Mutations at the interface of a helical minibinder

The target is a cysteinyl-tRNA synthetase class Ia DALR domain-containing protein from Steinernema, possibly just one domain of it. The starting binder has 74 residues and lays two helices against a largely helical site. The structures and changes in binding reported here are computed predictions, not measurements.

Target sequence: MTWLLKVFGYSDSEGECDKMELLMPYLQALSQFREGVRKSAIVSKEKAILKLCDDLRDEVLPELGVLLEDKDGQTSVKFVDPKELLRERELKKQAEAAKLAEKQKREKERQEKEAQKRVNPKDLFTKGPEAHLYSKFDERGVPTHMADGEEISEKKKKKLEKAYDLQKKNYEKAMAASASG

Starting binder sequence: GKEEIKIAKKIIEAYEELLNAAEYFYDLIEESENPKDLLKGFIASQAEKLGERKKALKEMKERLKTLEKEEAAQ

The binder's first helix runs from Glu4, beside target Lys19, to Phe25, beside target Ser40 and Ile49. Between them, Ile11, Tyr15 and Leu18 cover a hydrophobic strip that includes target Tyr26, Leu30 and Phe33. The second helix runs back alongside, meeting Phe33 and Tyr26 again. Mutations always refer to the binder.

1. Y15F/R53M is strongly disfavored by the calculation relative to the starting design. Binder Tyr15 lies against target Ala29, Leu30 and Phe33, and Arg53 also leans on Phe33. The variant gives up a hydroxyl and a positive charge near that ring, and no reliable binding pose emerges. Either loss could be responsible.

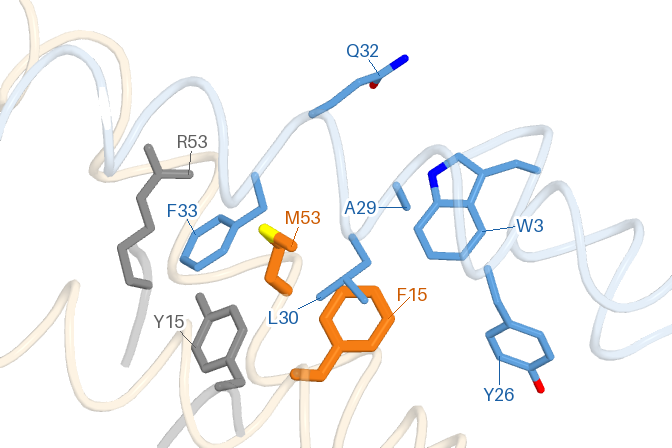
Y15F/R53M near target Ala29, Leu30 and Phe33, with old side chains in gray, new ones in orange and target residues in blue. Here and below, any dashes link polar atoms that lie close in one sampled model; the description keeps to bonds found in a majority of the models.

2. Q46I/R63L ranks far below the starting design. Binder Gln46 only grazes target Gly36 and Ser40, while Arg63 rests on target Tyr26. Arginine can lay its flat, charged end on an aromatic ring, which leucine cannot imitate. The variant's placement is too uncertain, however, to test that explanation.

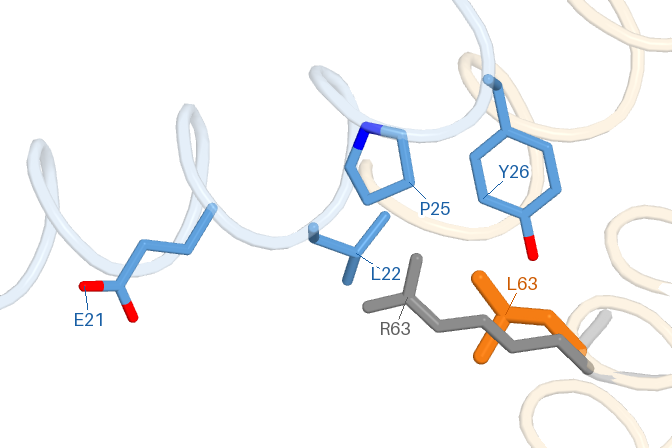
R63L overlaid on the earlier pose, near target Leu22, Pro25 and Tyr26.

3. Y15R/R53A is much less likely to bind, by the model, and has no dependable pose. It puts a charge where Tyr15 covers hydrophobic target residues and removes most of the side chain that Arg53 presents to target Phe33. Both changes plausibly weaken the packing around that ring.

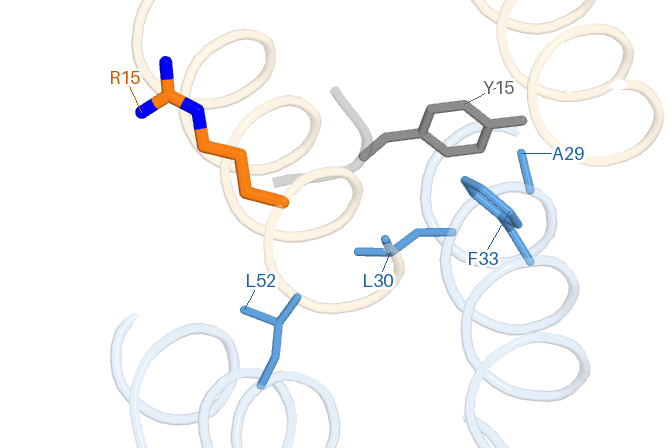
Y15R overlaid on the earlier pose, near target Ala29, Leu30 and Phe33.

4. L18S/F25M underperforms badly in silico. Binder Leu18 fits among target Phe33, Arg34, Val37 and Leu52, and Phe25 spans Ser40, Ala41, Ser44, Glu46 and Ile49. Small, polar serine and flexible methionine probably fill these spaces less well, although the model settles on no arrangement that would show it.

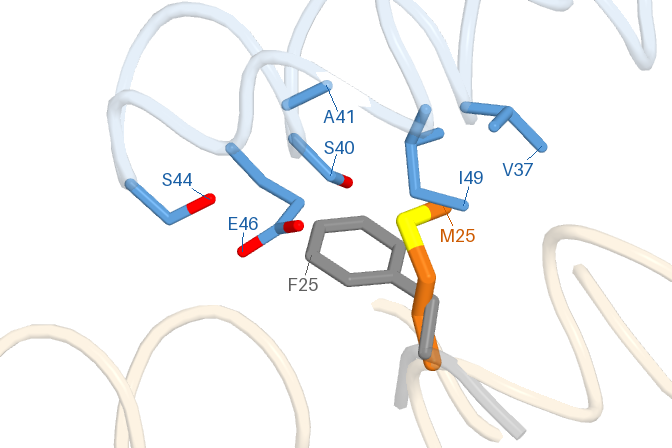
F25M overlaid on the earlier pose, near target Ser40, Ala41, Ser44 and Ile49.

5. L64H alone ranks far lower than the starting design and leaves the pose unresolved. Binder Leu64 is linked to target Tyr26 by a backbone hydrogen bond. Histidine has the same backbone atoms, so its more polar ring may instead disturb the local packing that positions this bond.

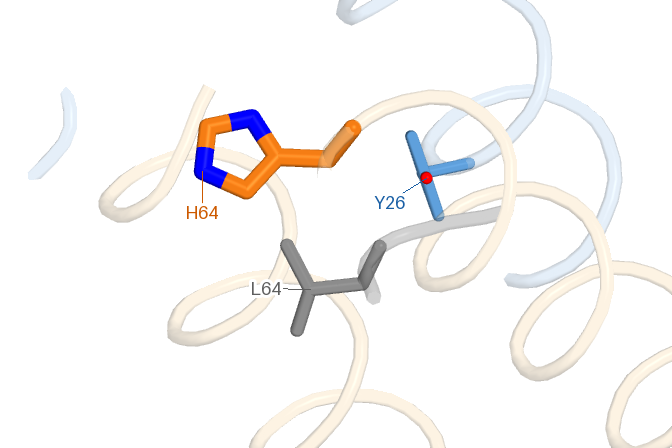
L64H overlaid on the earlier pose, beside target Tyr26.

6. F42I/Q46E is favored by the calculation and becomes the best design so far. Binder Phe42 lay on target Lys39 and Ser40, whereas the smaller Ile42 meets Val43, a natural aliphatic partner. Glu46 settles against target Gly36, which glutamine scarcely reached. A closer fit of the second helix may explain the gain, but the two contributions cannot be separated.

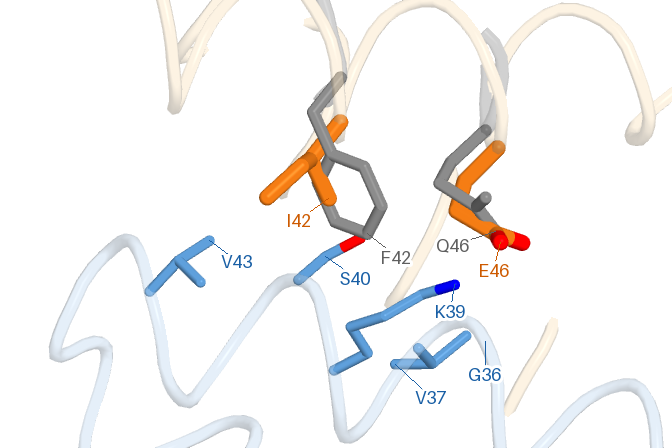
F42I/Q46E with target Gly36, Lys39, Ser40 and Val43.

7. L18N/L67F is heavily disfavored against the best design so far, with no trustworthy pose. Polar asparagine replaces the leucine that meets target Phe33, Arg34 and Val37, and a bulkier ring replaces the one touching target Leu22. As in variant 4, the loss of Leu18 is suspect, though a second mutation again clouds the inference.

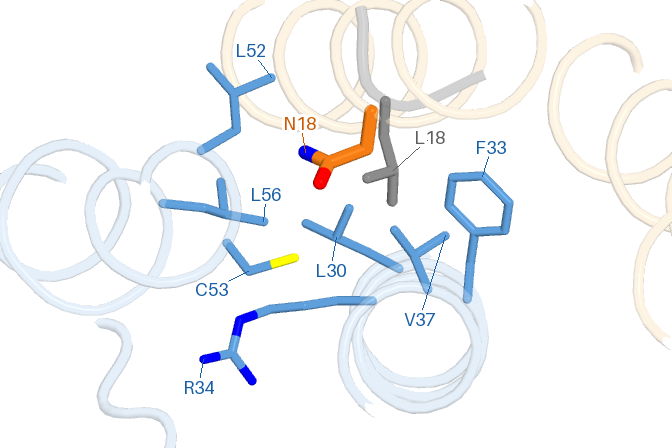
L18N among target Phe33, Arg34 and Val37.

8. L28R/M60L outperforms the best design so far in silico, and both mutations are kept. Binder Leu28 had no lasting target contact, but Arg28 forms a salt bridge with target Glu46. Met60 touched target Tyr26 and Ala29 and had a backbone hydrogen bond to Tyr26. Leu60 retains just the Tyr26 packing, while binder Arg63 newly reaches target Pro25. Either the charge pair or the repacking could supply the benefit.

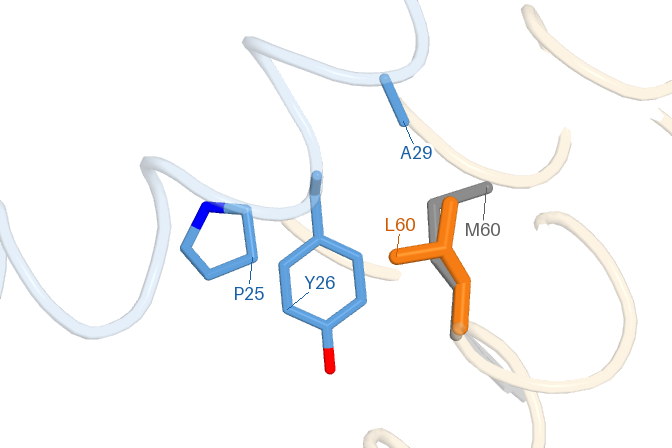
M60L with target Pro25, Tyr26 and Ala29.

9. E4M ranks about level with the best design so far and is not adopted. Binder Glu4 touches target Lys19 and Leu22 and forms a salt bridge with the lysine. Methionine surrenders the bridge but adds contact with Leu23, apparently an even trade.

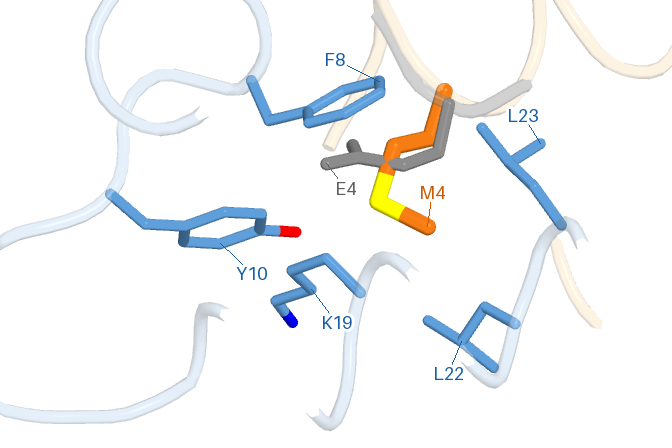
E4M with target Lys19, Leu22 and Leu23.

10. L60K is far less likely to bind, by the model. Where leucine touched target Tyr26, lysine touches both Pro25 and Tyr26 and makes a backbone hydrogen bond to the latter. Binder Arg63, however, loses hold of both residues. The new positive charge may repel that nearby arginine or be costly to bury, outweighing the contacts it adds.

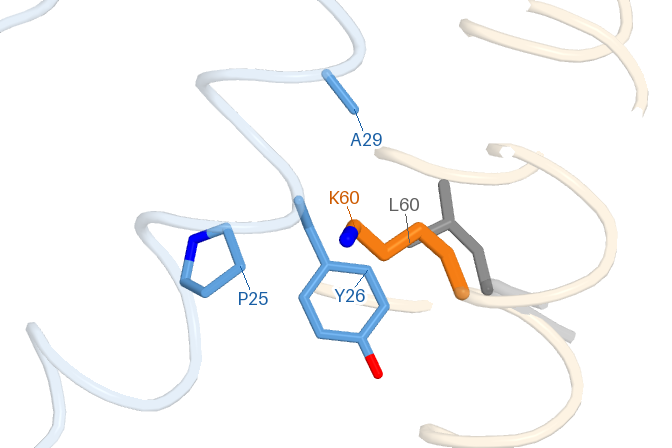
L60K with target Pro25, Tyr26 and Ala29.

11. L39N ranks higher and becomes the best design so far. In the binder's loop, Leu39 had no consistent target contact, whereas Asn39 rests against target Val43. Asparagine is no obvious partner for valine, so the contact explains little by itself. Its readiness to adopt turn conformations may help the loop sit closer.

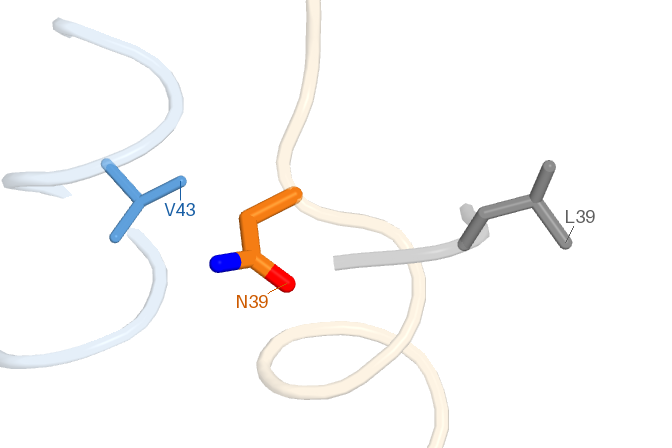
L39N beside target Val43, with the old binder overlaid on the new pose.

12. E46T/L67Y underperforms the best design so far in silico. Binder position 46 exchanges packing on target Gly36 for a hydrogen bond to Ser40, and position 67 shifts from target Tyr26 to Leu22. Binder Ala14 gains contact with target Leu30, but Ile43 leaves Ser40. The new interactions apparently fail to repay those lost.

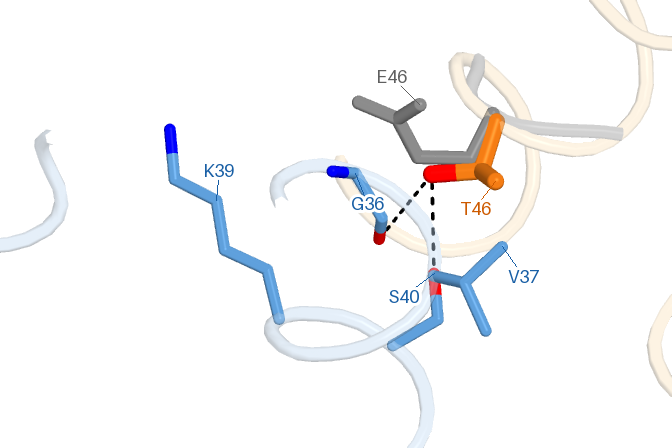
E46T with target Gly36, Lys39 and Ser40.

13. E4L/E46K is disfavored by the calculation. Binder Leu4 adds target Phe8 to the existing contacts with Lys19, Leu22 and Leu23. Lys46 loses touch with the target, and binder Tyr26 and Ile43 both release target Ser40, the tyrosine losing a hydrogen bond. Since position 4 tolerated methionine, the charge reversal near target Lys39 is the likelier cause.

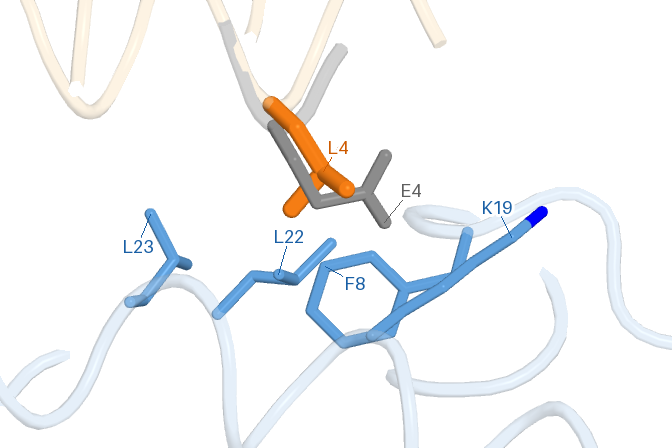
E4L with target Phe8, Lys19, Leu22 and Leu23.

14. R28L leaves the ranking essentially unchanged, and Arg28 stays. The restored leucine makes no persistent target contact, so the salt bridge to target Glu46 disappears at little predicted cost. This suggests that M60L supplied most of the gain in variant 8, and that the bridge does little better than surrounding water would.

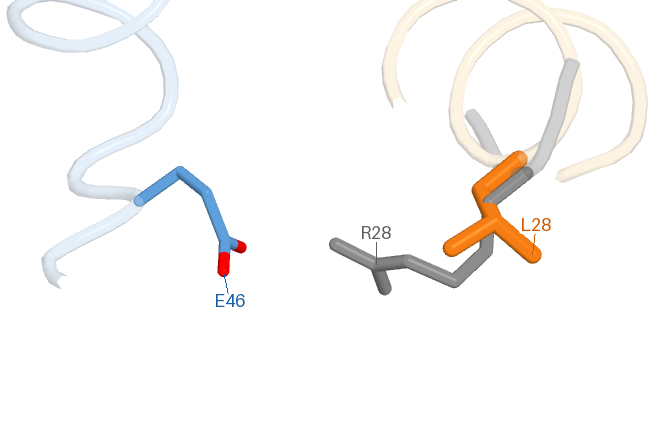
R28L beside target Glu46.

15. E46M/R53Y ranks lower than the best design so far. Binder Met46 touches target Ser40 as well as Gly36, and Tyr53 keeps the contact with target Phe33. On the first helix, however, Ala22 leaves Phe33, and Phe25 leaves Ser40 and Ala41. One or both new side chains may nudge that helix out of place.

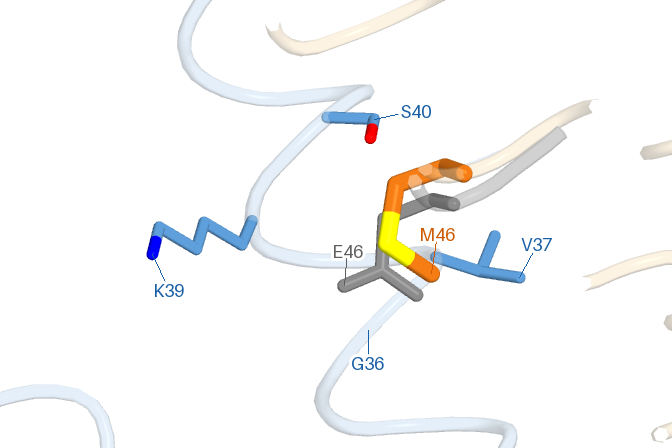
E46M with target Gly36, Lys39 and Ser40.

The best design overall is variant 11, which carries L28R/L39N/F42I/Q46E/M60L. It ranks far above the starting design, and its interface is predicted with confidence.

Final binder sequence: GKEEIKIAKKIIEAYEELLNAAEYFYDRIEESENPKDLNKGIIASEAEKLGERKKALKELKERLKTLEKEEAAQ

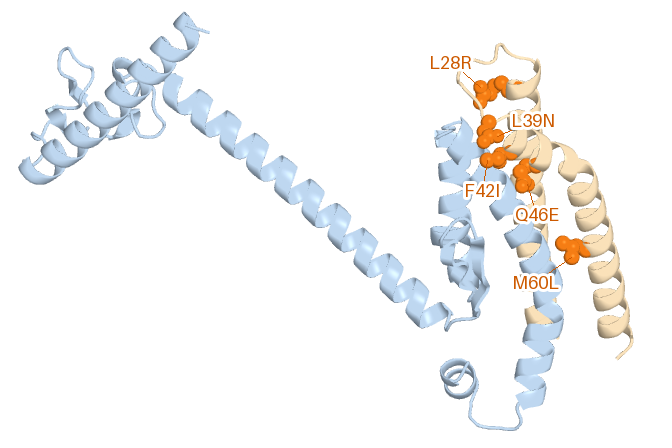
The final complex, with the target in pale blue, the binder in pale orange and the side chains changed by L28R/L39N/F42I/Q46E/M60L as orange spheres.

The predictions favor a binder that keeps the target's hydrophobic strip covered, with aliphatic side chains at binder positions 11 and 18 and aromatic ones at 15 and 25. Around target Tyr26, they favor leucines at binder positions 60 and 64, with Arg63 alongside. Arg53 remains against target Phe33. Near target Gly36, Ser40 and Val43, the preferred binder combination is Asn39, Ile42 and Glu46, with binder Tyr26 hydrogen-bonding to Ser40. Positions 4 and 28 appear more permissive, and their salt bridges seem dispensable.

The clearest changes to avoid are lysine at binder position 60 and histidine at 64. Polar replacements for Leu18 and substitutions of Tyr15, Phe25, Glu46, Arg53 or Arg63 also look unfavorable, though that evidence comes only from paired mutations. In these models, an added contact is of doubtful value when it comes at the expense of the packing around target Tyr26, Phe33 or Ser40.